# Substitutions in a minibinder against shikimate kinase

The target is shikimate kinase from an Alphaproteobacteria bacterium.

Target sequence: MLILNINGPINAGKTTVSRILEKLLPDSLFIEVDNLLSEDEAKQLGLSMDEAFCESVDRLERLILKEKEEKRHSVVFFAYPIGREYYDRWKGYEDEHTRFFNVTLSPSEEECLRRGGDDMSVWEHDRILQMYEEGCHNPGFSDLIIHNDNQTPEETARVVLDFLEKIKTEFNDLF

Starting binder sequence: GLAEALKMFERLMDFGGSSNFSPAFKEEWLREIEGLFDAALADLSDEEIAAHGVTREQAERRRDLARRFAESAKELAQ

The two are predicted to dock like this:
Amino acid sequence: MLILNINGPINAGKTTVSRILEKLLPDSLFIEVDNLLSEDEAKQLGLSMDEAFCESVDRLERLILKEKEEKRHSVVFFAYPIGREYYDRWKGYEDEHTRFFNVTLSPSEEECLRRGGDDMSVWEHDRILQMYEEGCHNPGFSDLIIHNDNQTPEETARVVLDFLEKIKTEFNDLF
Amino acid sequence: GLAEALKMFERLMDFGGSSNFSPAFKEEWLREIEGLFDAALADLSDEEIAAHGVTREQAERRRDLARRFAESAKELAQ
Repeated sequence: MLILNINGPINAGKTTVSRILEKLLPDSLFIEVDNLLSEDEAKQLGLSMDEAFCESVDRLERLILKEKEEKRHSVVFFAYPIGREYYDRWKGYEDEHTRFFNVTLSPSEEECLRRGGDDMSVWEHDRILQMYEEGCHNPGFSDLIIHNDNQTPEETARVVLDFLEKIKTEFNDLF
Repeated sequence: GLAEALKMFERLMDFGGSSNFSPAFKEEWLREIEGLFDAALADLSDEEIAAHGVTREQAERRRDLARRFAESAKELAQ
């Protein structure tokens, strides 16, 4: 089983590319992390937002471990920004039958700002600037970095598919 | 303490762009991050801060970012 994260800053195209990949990978499961825990449920459980974030990640892990155990899909993937700590946590789940890879969508900062358009909030604008300052667009741990400034979402998805195909060849050779 | 502030600030990087939480809920979280940095900056020497892998200036910038984002979240909640 391959576990894949589509990483990148706000407006890098993570969701759009993931929806295309979902259609192009018939033996896959896309997990929308934002659907794992609602604000209403977090409040009912008495969770702060920080605790809600941790619970959402714990739920993601439980779902992926269940998928690994049941062997229902060859690829399980999600799309949200991660740092070194979560990258290492996911790498810790690797074994002879399971591999984790992180793909980062890395357009220019200017392109992410442009994609937000005229209705982009001050909060979203400042978050994009902060994410680039902290290096979220170009983490050294990423297995692939795609500079998708001048690509359609479909072309970007093709780059990811080609990457997965190379991995499948190597994975089969190891087993 | 400072370790907690740094860990919560990293989760801001990873999760704080999520659209599934209201601006008011985000503001509460951002005020907590700001407060943890304020306390650490008041209580710790430069050497103690450096032992956590950041400079005082870096911690001050992160506190100021959390403050600014909390103010922006508060405005959006109205």

All structures and effects on binding described here are computed, and none has been tested by experiment.

## p.Ser22Asn

Problem: What happens when Ser22, in a binder loop, becomes asparagine?

Solution: The substitution is predicted to weaken binding, so the starting design stays. Serine hydrogen-bonds to target Glu39 through both backbone and side chain, whereas asparagine keeps only the backbone bond. The short hydroxyl probably meets this carboxylate better than a longer amide does.

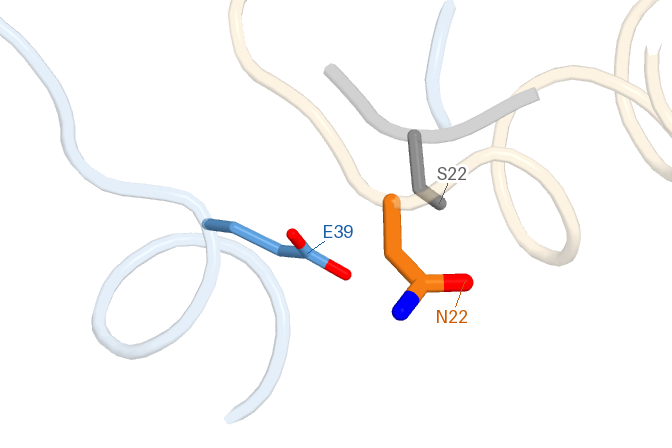
Binder p.Ser22Asn beside target Glu39, with the old side chain gray, the new one orange and the target blue. Here and below, any dashes link polar atoms that lie close in one sampled model; the text counts only contacts that most of the models share.

## p.Lys7His

Problem: How does histidine compare with Lys7 in binder helix 1?

Solution: Predicted binding is essentially unchanged, and lysine stays. Either side chain only grazes target Glu85, which suggests that the positive charge contributes little here.

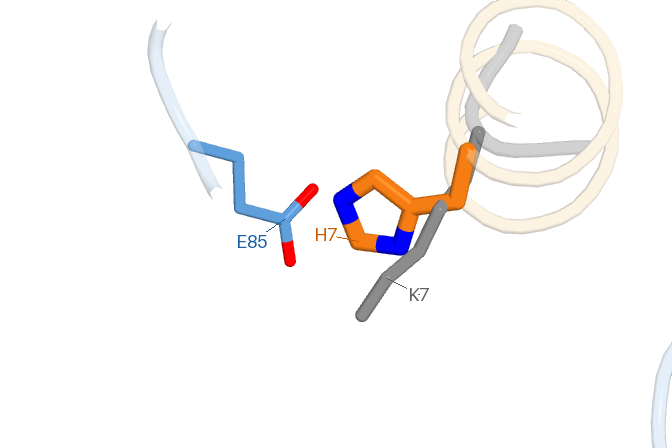
Binder p.Lys7His near target Glu85.

## p.Asp14Met

Problem: What follows from replacing Asp14, in binder helix 1, with methionine?

Solution: This is predicted to strengthen binding, and the mutant becomes the best design so far. Aspartate lies against target Pro81 and Ile82 and hydrogen-bonds to the Gly83 backbone. Methionine gives up that bond, keeps Ile82 and reaches target Phe53, Tyr80 and Tyr86. A flexible nonpolar chain likely suits these aromatic surroundings better than a charge that is costly to bury.

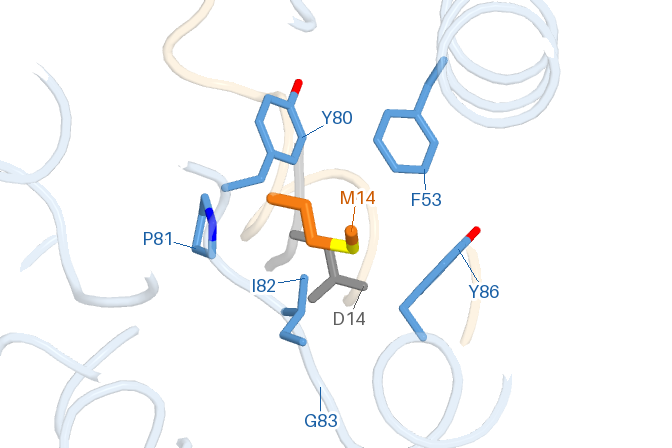
Binder p.Asp14Met among target Phe53, Tyr80, Pro81, Ile82, Gly83 and Tyr86.

## p.Phe69Met

Problem: In binder helix 4, Phe69 becomes methionine. What is the effect?

Solution: Stronger binding is predicted, and Met69 is carried forward. Phenylalanine touches target Trp123, Asp126 and Arg127, while methionine retains Trp123 and Arg127. Its flexibility may allow an easier fit against this target helix, though the local contacts alone do not explain the gain.

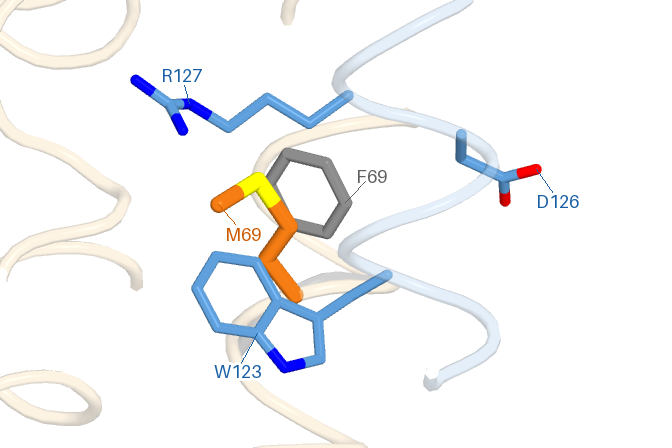
Binder p.Phe69Met with target Trp123, Asp126 and Arg127.

## p.Phe21Tyr

Problem: Does it matter if Phe21, in the binder loop, becomes tyrosine?

Solution: It makes little difference to predicted binding, so Phe21 remains. Both rings rest against target Glu39, Met49 and Ala52. Tyrosine adds a hydrogen bond to the target's Leu37 backbone and trades Phe53 for Ser38. The new bond may only repay the cost of taking the hydroxyl out of water.

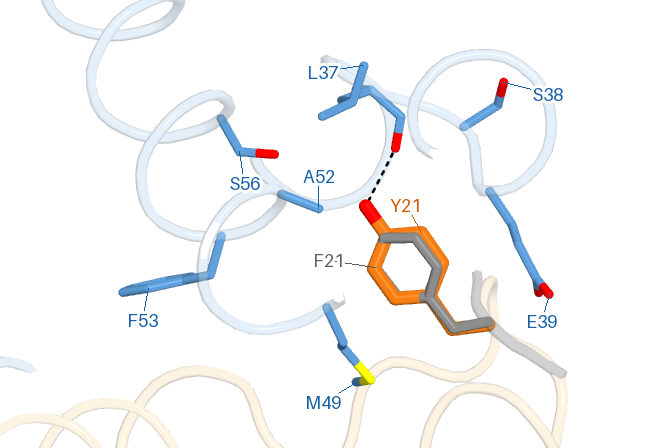
Binder p.Phe21Tyr with target Leu37, Ser38, Glu39, Met49, Ala52 and Phe53.

## p.Glu10Ser, p.Phe15Asn and p.Arg61Glu

Problem: Glu10 becomes serine and Phe15 asparagine in binder helix 1, while Arg61 becomes glutamate in helix 4. How does the mutant fare?

Solution: The combination is predicted to weaken binding and is dropped. Glu10 sits near the like-charged target Glu85, whereas serine finds no lasting partner. Asn15 keeps the contact with target Phe53 but loses Val57 and Tyr80. At binder position 61, a salt bridge to target Glu133 gives way to neighboring negative charges. Repulsion and lost packing are plausible causes, but the substitutions' effects cannot be separated here.

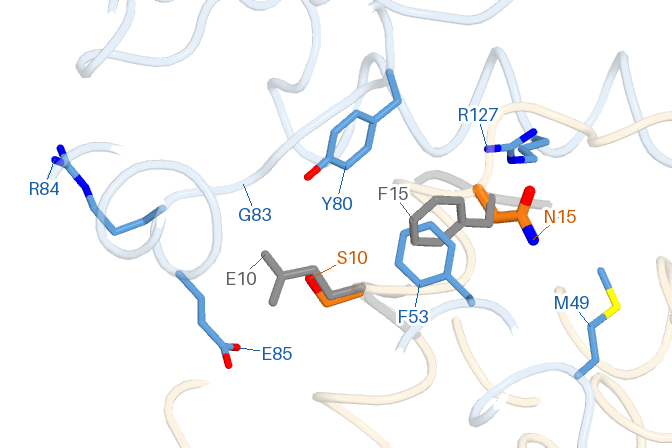
Binder p.Phe15Asn and p.Glu10Ser with target residues including Phe53, Tyr80 and Glu85.

## p.Phe9Gln

Problem: What does glutamine do in place of Phe9 in binder helix 1?

Solution: It is predicted to weaken binding, and Phe9 is retained. The ring leans on target Gln130, while glutamine only skims Gln130 and Glu134. Even a polar target residue offers surface to pack against, and the broad ring seems to use it better.

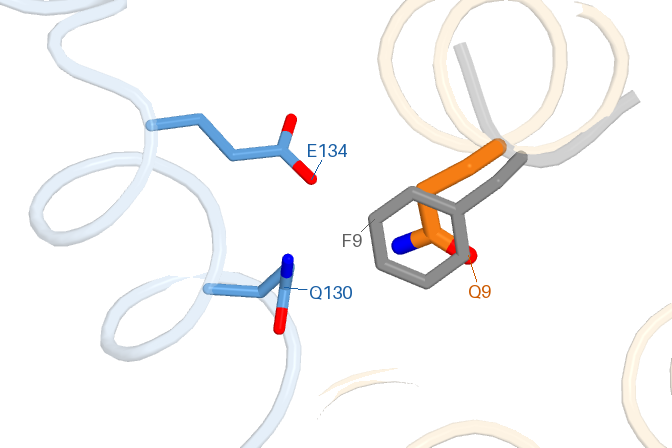
Binder p.Phe9Gln near target Gln130 and Glu134.

## p.Leu65Phe

Problem: Leu65 in binder helix 4 becomes phenylalanine. What changes?

Solution: Predicted binding stays about level, so the best design so far keeps leucine. Both side chains meet target Asp126, Arg127 and Gln130. Elsewhere, binder Lys26 and Leu30 gain contact with target Trp123, while binder Arg68 loses its salt bridge to Asp126. Such shifts may cancel out.

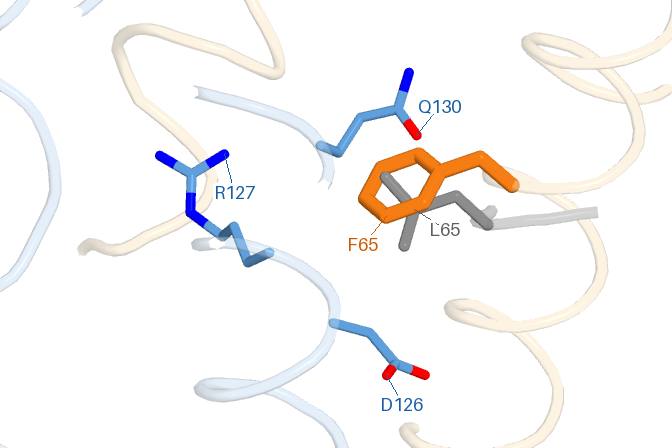
Binder p.Leu65Phe with target Asp126, Arg127 and Gln130.

## p.Leu65Met

Problem: What if the same binder leucine becomes methionine?

Solution: Weaker binding is expected, and the mutant is set aside. Methionine holds on to target Arg127 and Gln130 but loses Asp126, and binder Phe21 and Trp29 lose touch with target Phe53. A slender, mobile chain may support this site less well than leucine or phenylalanine.

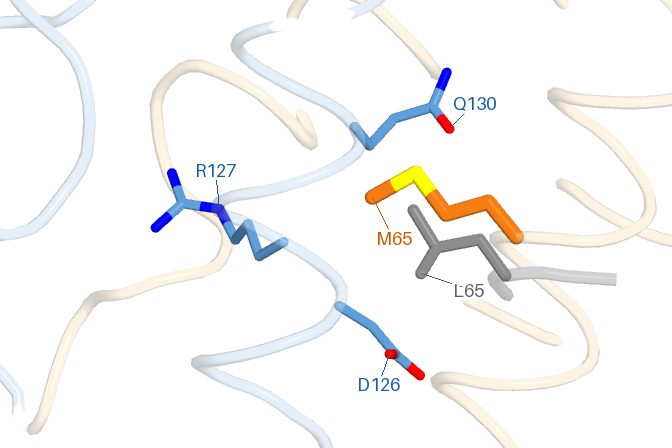
Binder p.Leu65Met with target Asp126, Arg127 and Gln130.

## p.Glu10Leu

Problem: How does the design respond to leucine in place of Glu10 in binder helix 1?

Solution: The substitution is predicted to weaken binding, so glutamate stays. Leucine removes the like-charge pairing with target Glu85 but makes no stable contact of its own. The contacts leave the loss largely unexplained, although a polar residue may be preferable at a position with so little to bury against.

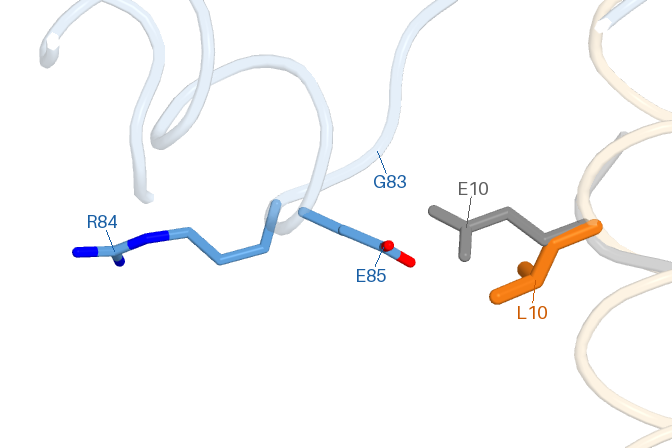
Binder p.Glu10Leu near target Gly83, Arg84 and Glu85.

## p.Phe15Leu

Problem: What is the effect of exchanging Phe15, in binder helix 1, for leucine?

Solution: Modeled binding hardly moves, and Phe15 stays. The ring's contacts with target Phe53, Val57 and Tyr80 give way to a backbone hydrogen bond with target Arg127. Binder Arg11 and Met14 now reach Phe53, which may help compensate for the smaller side chain.

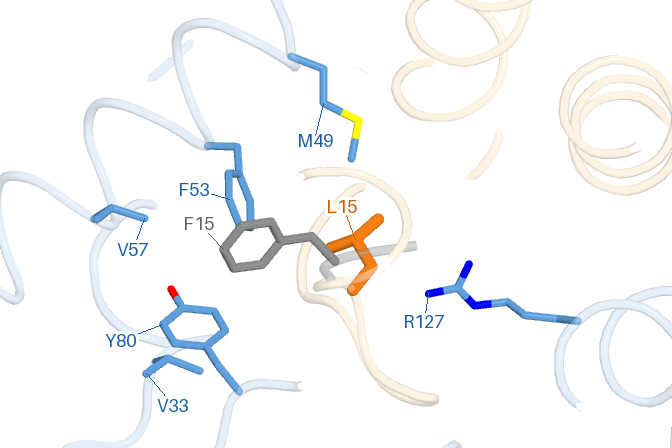
Binder p.Phe15Leu with target residues including Phe53, Val57, Tyr80 and Arg127.

## p.Trp29Lys

Problem: Trp29 in binder helix 2 becomes lysine. What is the result?

Solution: This is predicted to weaken binding greatly, and tryptophan is kept. Its ring covers target Met49, Asp50 and Phe53, whereas lysine reaches only Met49 and forms no salt bridge with Asp50. Binder Met8 and Arg11 also lose packing against Asp50. The large indole appears to support this whole patch in a way a thin, charged chain cannot.

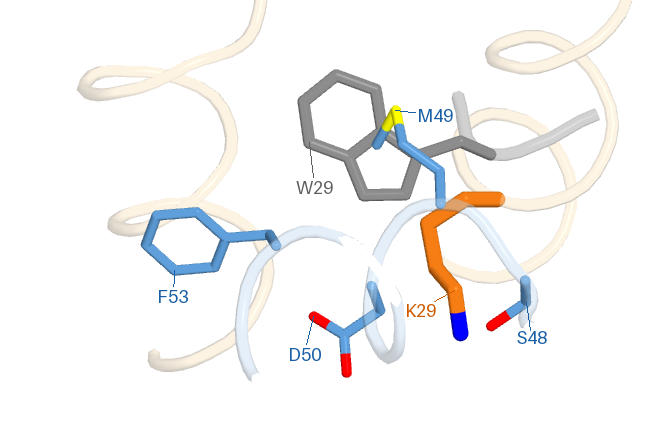
Binder p.Trp29Lys with target Ser48, Met49, Asp50 and Phe53.

## p.Leu12Phe, p.Leu65Phe and p.Ser72Ile

Problem: Phenylalanine replaces Leu12 in binder helix 1 and Leu65 in helix 4, where Ser72 also becomes isoleucine. What do they do together?

Solution: They are predicted to strengthen binding, and all three enter the best design so far. Leu12 makes a backbone hydrogen bond to target Arg127, while Phe12 instead lies against target Trp123. Ile72 keeps serine's contact with Trp123 but offers more nonpolar surface. Phe65 retains target Arg127 and Gln130 and loses Asp126. Since p.Leu65Phe alone is about neutral, better enclosure of Trp123 is a likely explanation, though no single substitution can be credited.

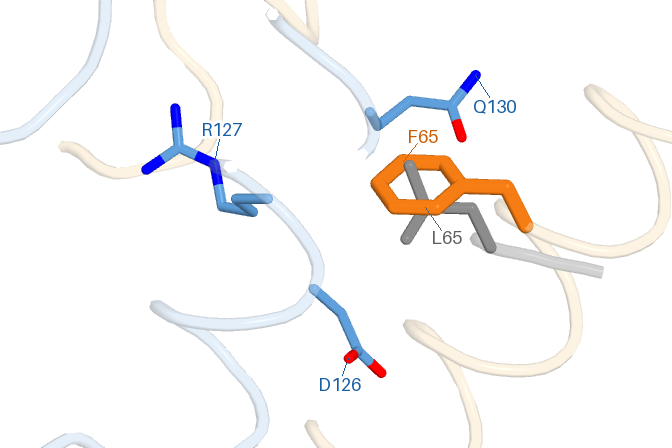
Binder p.Leu65Phe beside target Asp126, Arg127 and Gln130.

## p.Met13Val, p.Met14Asp and p.Gly17Met

Problem: Met13 becomes valine and Met14 aspartate in binder helix 1, and Gly17 in the following loop becomes methionine. How does this mutant compare?

Solution: Much weaker binding is predicted, so none of the substitutions is kept. Val13 still touches target Met131 but loses Gln130. Asp14 leaves target Phe53, Tyr80 and Tyr86 and again lies by Pro81, Ile82 and Gly83. Met17 presses on target Trp123 and Arg127, which glycine only brushes. Each new residue makes a backbone hydrogen bond to Arg127, but binder Asn20 loses its bonds to target Asp34 and Asn35. The earlier comparison at position 14 suggests that aspartate explains part of the loss, and a disturbed loop may add to it.

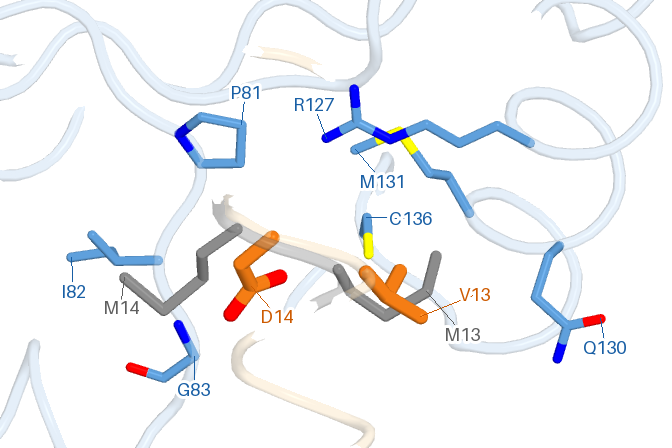
Binder p.Met14Asp and p.Met13Val with target residues including Pro81, Ile82, Gly83, Arg127, Gln130 and Met131.

## p.Lys7Leu

Problem: What happens when Lys7 in binder helix 1 becomes leucine?

Solution: No appreciable change in binding is predicted, and lysine remains. Leucine settles against target Glu85, which lysine scarcely reaches, and binder Glu10 and Arg11 gain hydrogen bonds to the target's Glu85 backbone and Tyr86, respectively. As with histidine, the result suggests a tolerant position at the rim of the interface.

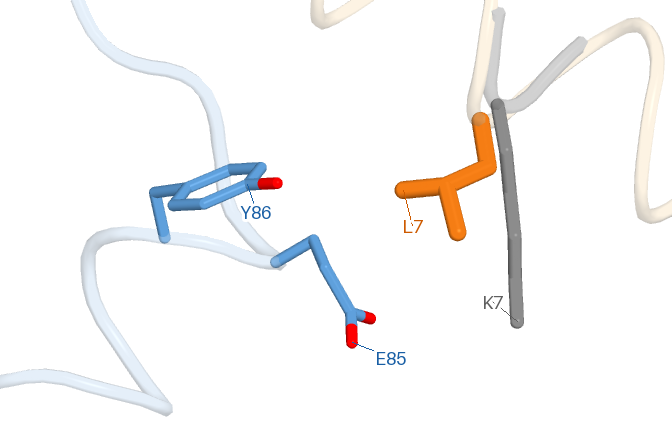
Binder p.Lys7Leu near target Glu85 and Tyr86.

## What the target wants from a binder

The best design overall carries p.Leu12Phe, p.Asp14Met, p.Leu65Phe, p.Phe69Met and p.Ser72Ile. It is predicted to bind far more strongly than the start, and its interface is modeled with confidence.

Final sequence: GLAEALKMFERFMMFGGSSNFSPAFKEEWLREIEGLFDAALADLSDEEIAAHGVTREQAERRRDFARRMAEIAKELAQ

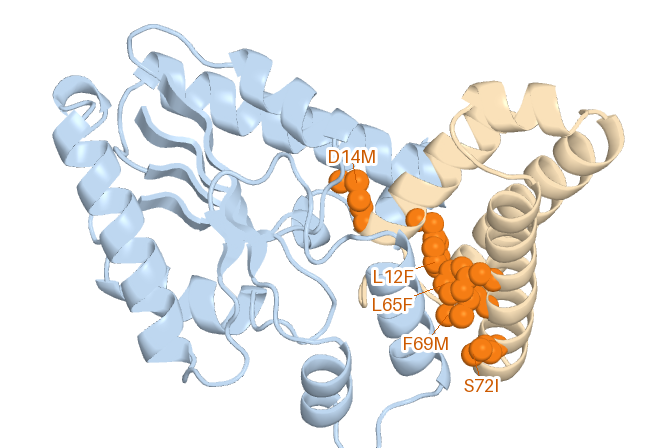
The final complex, with the target pale blue, the binder pale orange and side chains that differ from the start as orange spheres.

The predictions favor nonpolar coverage of two target regions. Around target Met49, Phe53 and Tyr80, they favor a broad tryptophan at binder position 29 and methionine over aspartate at 14. Position 15 accepts phenylalanine or leucine, and 21 phenylalanine or tyrosine. Along the target helix bearing Trp123, Arg127 and Gln130, they favor binder Phe9 and Met69, with Phe12, Phe65 and Ile72 supported as a group.

Polar contacts border these regions. Binder Ser22 is preferred to asparagine against target Glu39. In the final model, binder Asn20 hydrogen-bonds to target Asp34 and Asn35, and binder Arg11, Arg61, Arg62 and Arg68 pair with target Asp50, Glu133, Glu134 and Asp126, respectively, although none of these is varied alone.

The predictions disfavor lysine at binder position 29, aspartate at 14, glutamine at 9, methionine at 65 and leucine at 10. A negative charge facing target Glu133 is probably also best avoided, though that evidence comes only from a combined mutant.